# Designing a minibinder for a RES domain-containing protein

The target is a RES domain-containing protein from a Gammaproteobacteria bacterium.

Target sequence: MLIWRLVKSKHQHTAFSGIGSKLAGGRWTPIGVSAVYTSESPSLAMAEMLVHMETVHFKADYLLIPADLPDNIEILMLHEKKLPANWRNTYEDPKLQTIGKQWIESGASAVICVPSAVMPLEYNYILNPEHPDFEHIEILEAIPFDFDERLRR

Starting binder: SDEELQRDMKEYFKLFKELRDKNRKKTRAYLDGVEKELAASGDLSEEERKAVMKEASKEPGAYNRRQYRALAEAMGDSIEDAIEAAKKLL

The two are predicted to dock like this:
């Protein structure tokens, strides 16, 4: 199964290390926790980045990086109904970050499937780069990516 | 409450890991049986044996993934239903 991560070209070599989320945190993980955020499709990966972009960011060079989840990898799936009210509108909700940290600490899986806050009915895949099964995820060749200039409007 | 959600999610992750470990043991036992049969035949190259073992892992993997998806569906009703469903599978 393919999953997708969009990054600036300068971050290619650390794209799957989890260092970005460790330093800055994310919706599902607090600062200090390594995690890799990926999307079910290239278009979702683009949408997830667009909601945080400033006009100056469109000048950077980007890479779309596919990864392959092997057929037997365990994926823990969360249901949207269990999430706090208004979870879509709060990027750094401590309740979501606590859930993600608990998942990481449990070692239950290398992969968690969470609903997208950006696109209804679509899913993001968060990876634990420190999980023993992470080594079975195959990071594939990066693809140059250019945003359509009309998205800057 | 937030404290109840955190407690229940922690219990769910623990049970998920226990179920995963149980399912991995069952899958390994099945694949060991397949490998023993291939070794007894003696006719396959190492590459051919790897291909057979990869193919043999698909059905147990799909069965296990259906269980994990069913837990997520039960969670849609309540976290307590997902916890109970995981316990029944253990």
């Amino acid at each position: 199964m393919l999953i997708w991560r969009l990054v600036k070209s300068k971050h290619q070599h650390t794209a799957f290390s989890g260092i970005g989320s460790k330093l800055a945190g994310g919706r599902w993980t607090p600062i200090g926790v390594s995690a890799v955020y990926t999307s079910e499709s290239p278009s979702l990966a683009m949408a997830e980045m667009l909601v945080h972009m400033e006009t100056v960011h469109f000048k950077a060079d980007y890479l779309l990086i596919p990864a392959d989840l092997p057929d037997n990898i365990e994926i823990l799936m969360l249901h949207e109904k269990k999430l706090p009210a208004n979870w879509r509108n709060t990027y750094e909700d401590p309740k979501l970050q606590t859930i993600g940290k608990q998942w990481i600490e449990s070692g239950a899986s290398a992969v968690i499937c969470v609903p997208s806050a950006v696109m209804p009915l679509e899913y993001n895949y968060i990876l634990n780069p420190e999980h023993p099964d992470f080594e079975h995820i195959e990071i594939l060749e990066a693809i140059p990516f250019d945003f359509d200039e009309r998205l800057r409007r | 409450s937030d404290e109840e959600l955190q407690r229940d999610m922690k219990e769910y992750f623990k049970l998920f890991k226990e179920l995963r470990d149980k399912n991995r043991k069952k899958t390994r036992a099945y694949l060991d049986g397949v490998e023993k049969e291939l070794a007894a035949s003696g006719d396959l190259s190492e590459e051919e044996r790897k291909a057979v073992m990869k193919e043999a892992s698909k059905e147990p993997g799909a069965y296990n993934r259906r269980q994990y998806r069913a837990l997520a569906e039960a969670m849609g009703d309540s976290i307590e239903d997902a916890i109970e469903a995981a316990k029944k599978l253990l």

All structures and binding effects here are computed, and none are measured.

## Contacts along the binder's helices

The first variant is Y12→K, replacing a tyrosine on binder helix 1 that rests against target L76. It ranks far lower than the starting design, which remains the running best. K12 hydrogen-bonds to the backbone of target M77, but the binder shifts and other contacts lapse. A flexible, charged chain is probably a poor substitute for a ring covering a leucine.

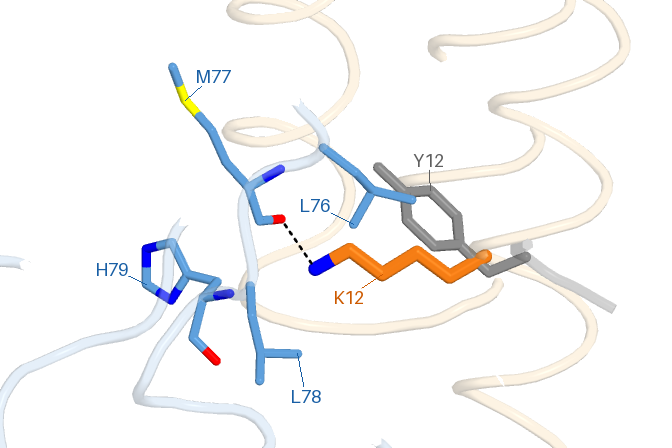
Y12→K near target L76 and M77, with the old side chain gray, the new one orange and target residues blue. Each close-up shows one of several predicted models, with close polar atoms joined by dashes; the discussion ignores those that don't recur across predictions.

Q6→N/R24→E changes two helix 1 residues: Q6 touches target T98 and hydrogen-bonds to the Q102 backbone, while R24 forms salt bridges with target E74 and D133. This variant is far less likely to bind, by the model, which cannot place it reliably. Putting a glutamate beside acidic residues plausibly causes repulsion, though the shorter N6 may contribute.

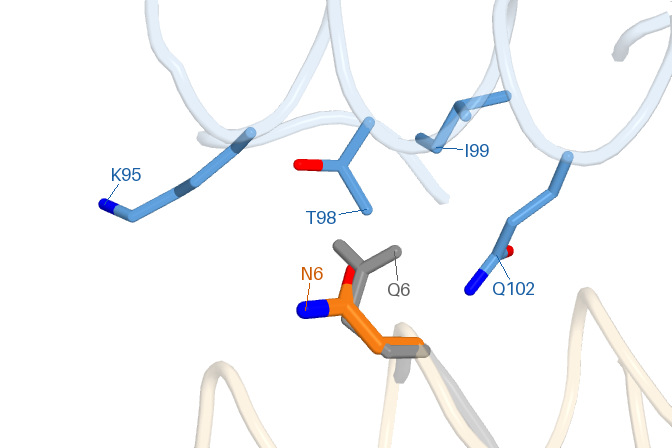
Q6→N beside target T98, I99 and Q102.

In L5→I/A72→L, helix 1's L5 only grazes target K82 and I99, and helix 2's A72 sits against target M77. The pair comes out behind in the prediction. I5 stays marginal, and L72 reaches target H79 as well as M77. Binder M9 trades target I99 for L78, and binder K17 loses a hydrogen bond while R20 gains one. The added bulk may disturb the fit, but neither mutation is tested alone.

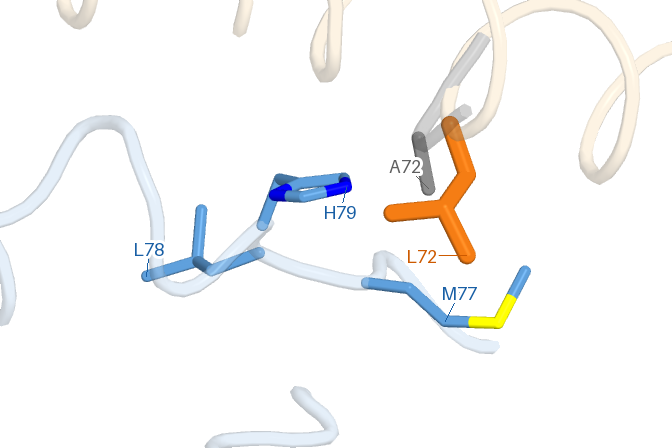
A72→L with target M77, L78 and H79.

M9→L/K17→F alters helix 1, where M9 contacts target I99, and K17 lies against target G107 and A108 while hydrogen-bonding to the S106 backbone. The result is expected to be a much weaker binder. No dependable complex emerges, so the contacts cannot show whether the branched leucine or the bulky ring fits badly.

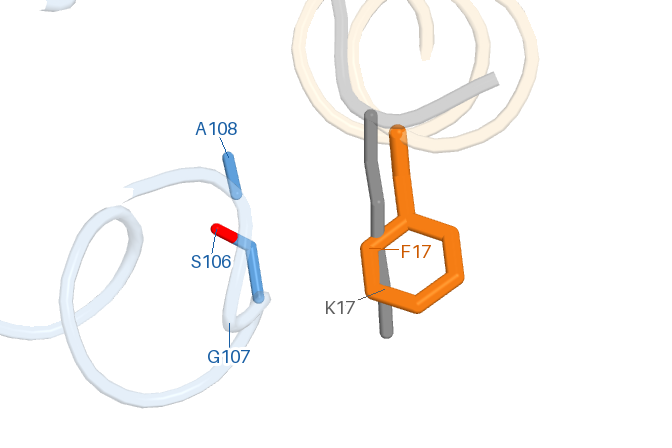
K17→F next to target S106, G107 and A108.

D2→W/Q6→M replaces the binder's salt bridge to target K95 and its polar contact with the Q102 backbone. It ranks about level with the running best and is not kept. W2 lies against target K95 and T98, and M6 against T98 and I99, while binder M9 loses I99. New nonpolar contact may roughly offset what is given up.

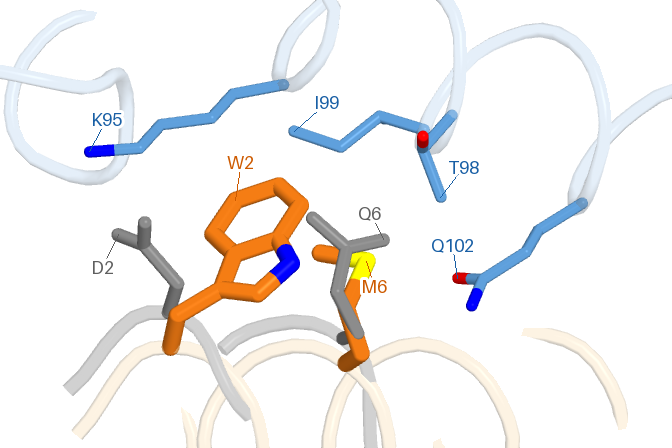
D2→W and Q6→M facing target K95, T98, I99 and Q102.

## Arginines facing the target's loops

R20→M changes a helix 1 arginine that leans on target E74 and hydrogen-bonds to the backbone of G107 and A108. The mutation is predicted to diminish binding sharply. M20 touches E74 and A108, but its side chain cannot donate hydrogen bonds, and binder K17 and R65 each lose a backbone bond too. Arginine's charged, bond-donating tip likely anchors the helix here.

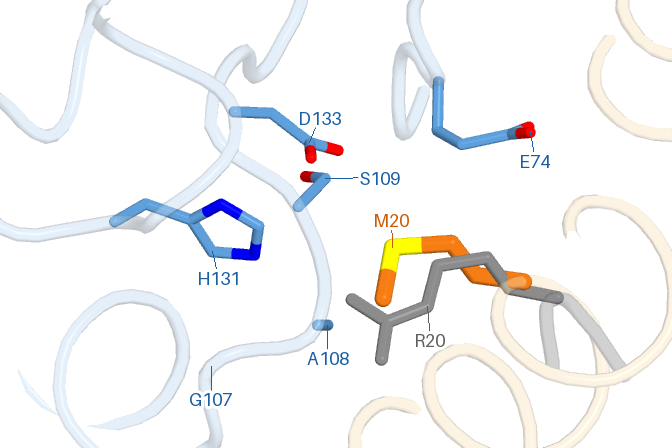
R20→M among target E74, G107, A108 and D133.

R20→A/A72→F truncates that same arginine and enlarges the binder alanine beside target M77. The variant falls far behind in the prediction, with no trustworthy binding mode. Given R20→M, losing the arginine could be enough, leaving the phenylalanine's effect unknown.

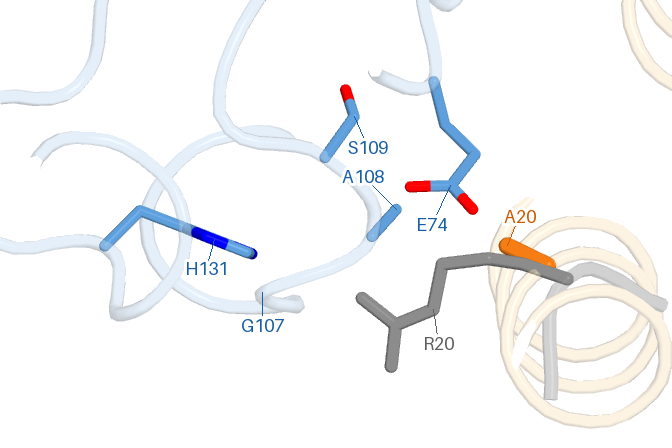
R20→A, overlaid on the earlier design's pose, near target E74, G107 and A108.

M9→G/R65→F removes the binder side chain touching target I99 and replaces a helix 2 arginine that hydrogen-bonds to the backbone of target D71 and I73. By the model, binding is far less likely, and the binder's placement is uncertain. Either mutation could be responsible: glycine offers no packing and tends to loosen helices, while phenylalanine cannot make the arginine's bonds.

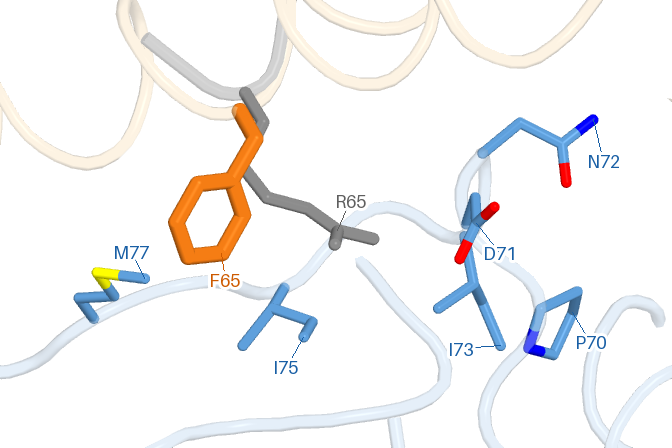
R65→F alongside target D71, N72 and I73.

## Helix 2 from position 49 to 63

R49→K/S57→T changes two binder residues that have no consistent contact with the target. The variant ranks higher and becomes the running best. Neither K49 nor T57 makes steady contact either, so the interface does not explain the gain.

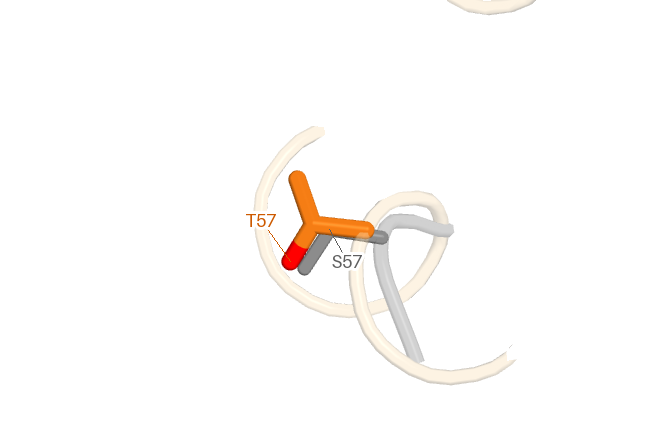
S57→T, with no target residue close enough to draw.

On that background, P60→A/Y63→K replaces two more binder residues lacking stable target contacts. This pair is predicted to boost binding and is carried forward. The new side chains also stay off the target, but binder T57 now meets target N72. Replacing proline with helix-friendly alanine may steady helix 2, although its effect cannot be separated from that of K63.

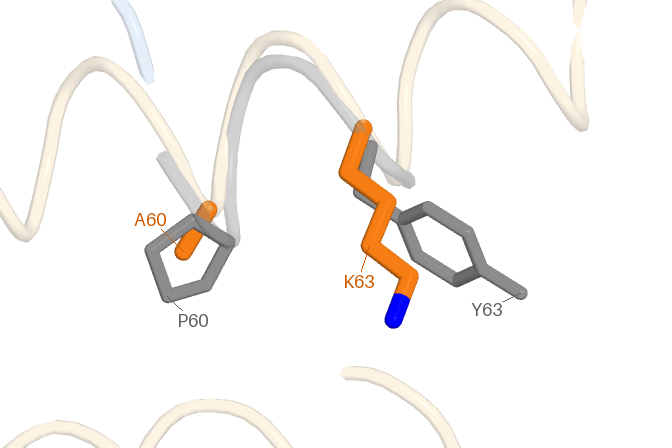
P60→A and Y63→K, with no target residue within drawing range.

## Helix 1 and the neighboring Y68

K17→I revisits the binder lysine that touches target G107 and A108 and bonds to the S106 backbone. The variant is expected to be a stronger binder and takes over as the running best. I17 nestles against S106 and A108. Further along the helix, binder L5 now engages target K82 and I99, and binder D8 reaches K82.

The gain comes despite losing the lysine's hydrogen bond, the binder's salt bridge to target K95, and its bonds to the Q102 and D71 backbones. A compact nonpolar side chain may seat the helix better against these small residues. The earlier phenylalanine here is bulkier and comes paired with M9→L, so it does not contradict this reading.

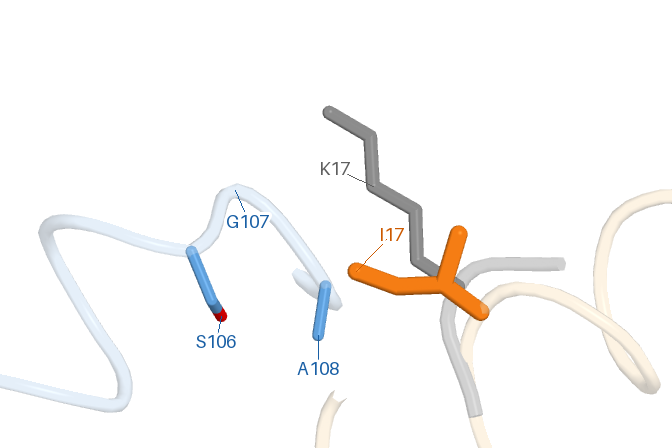
K17→I beside target S106, G107 and A108.

D2→E lengthens a binder residue that now touches target K95 without a salt bridge. The ranking barely moves, and D2 stays. E2 makes the same contact, suggesting that extra reach adds little.

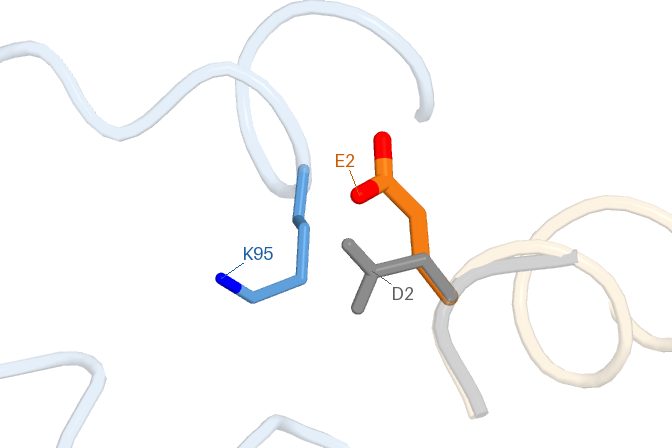
D2→E next to target K95.

In F16→Y/Y68→R, binder F16 is cradled by target E74, I75, L76, A108 and S109, while Y68 on helix 2 rests on E74. The variant ranks far lower, and the model finds no convincing arrangement. The added hydroxyl may crowd the snug site around F16, or the lost ring at 68 may matter more than a positive charge near E74.

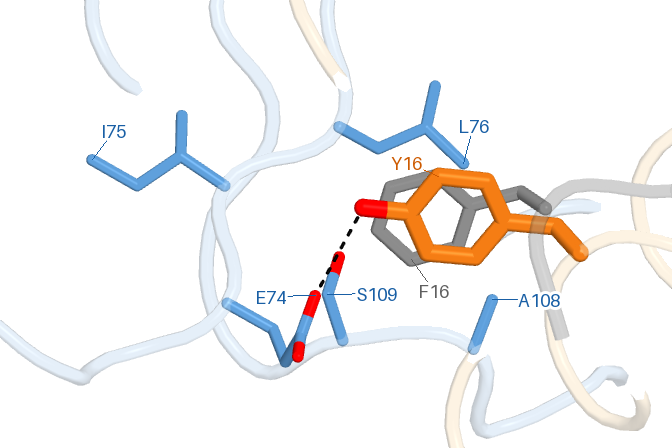
F16→Y surrounded by target E74, I75, L76, A108 and S109.

## Helix 2 near target M77 and H79

R69→K/E73→N changes the binder arginine lying on target M77 and the glutamate hydrogen-bonded to target H79. Predicted binding is essentially unchanged, and the pair is not adopted. K69 keeps the M77 contact, while N73 only brushes H79. That hydrogen bond therefore appears dispensable, at least alongside K69.

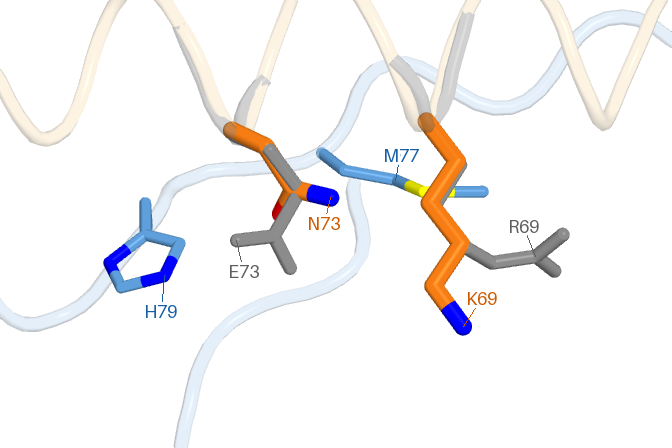
R69→K and E73→N facing target M77 and H79.

G76→R adds a side chain where the binder's glycine scarcely meets target H79, K81 and K82. It comes out behind the running best in the prediction. R76 contacts H79 and K81, and binder R65 regains its bond to target D71, but binder L5 and D8 lose target K82 and M9 loses L78. A large positive residue near the target's lysines may push this end out of position.

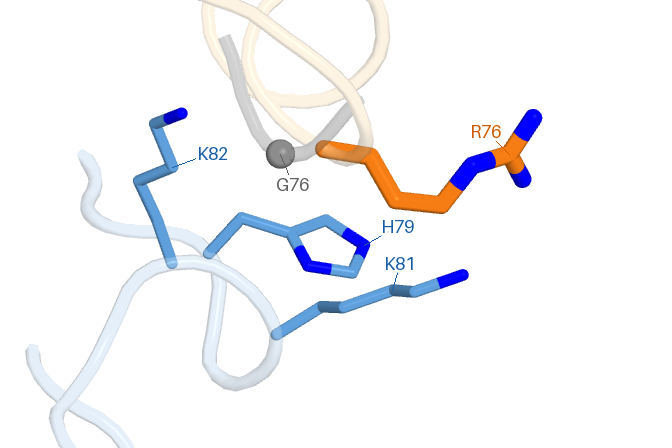
G76→R near target H79, K81 and K82.

R20→A/A72→V strips away the binder's hydrogen bonds to target G107 and A108 and puts a branched residue where alanine meets target M77. It is expected to be a far weaker binder and has no reliable pose. The missing arginine is again the likeliest cause, though valine may add to the damage.

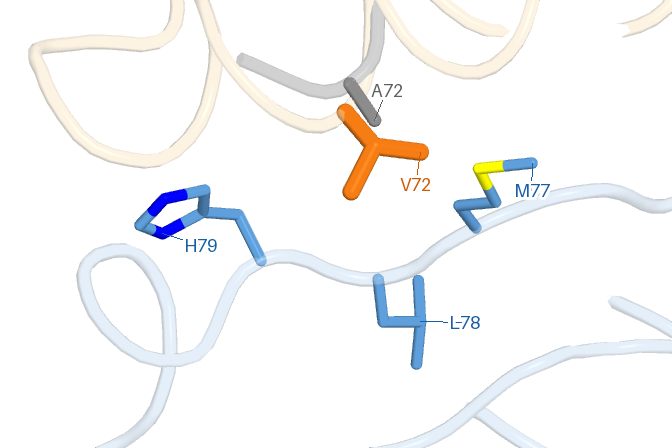
A72→V, overlaid on the earlier design's pose, beside target M77, L78 and H79.

## The resulting interface

The best design overall carries K17→I/R49→K/S57→T/P60→A/Y63→K. It ranks far higher than the start, and its interface is predicted with confidence.

Final binder: SDEELQRDMKEYFKLFIELRDKNRKKTRAYLDGVEKELAASGDLSEEEKKAVMKEATKEAGAKNRRQYRALAEAMGDSIEDAIEAAKKLL

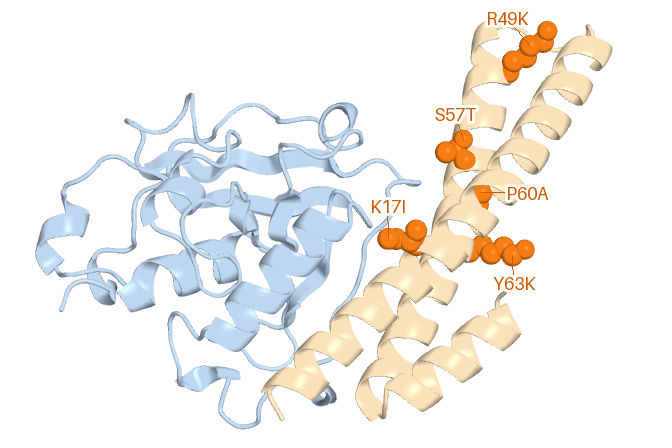
The final complex, with the target pale blue, the binder pale orange and side chains that differ from the start as orange spheres.

The predictions favor a nonpolar face on binder helix 1, with Y12, F13 and F16 around target L76, L5 and M9 toward I99, and isoleucine at 17 against S106 and A108. Next to this face they favor arginine at 20, bonding to the target's G107 and A108 backbone. The single mutations at 12, 17 and 20 give the clearest evidence.

Binder R24 by target E74 and D133, R65 on the target's loop backbone, M9, F16, Y68 and the small A72 also look worth keeping, though they are changed only in pairs. Positions 2, 6, 69 and 73 tolerate some substitutions. The helix 2 pairs that include K49 and A60 suggest that residues away from the contact surface matter too.

The predictions argue against lysine at 12, losing the arginine at 20, arginine at 76 beside the target's lysines and, less certainly, an acid at 24 or added bulk at 72.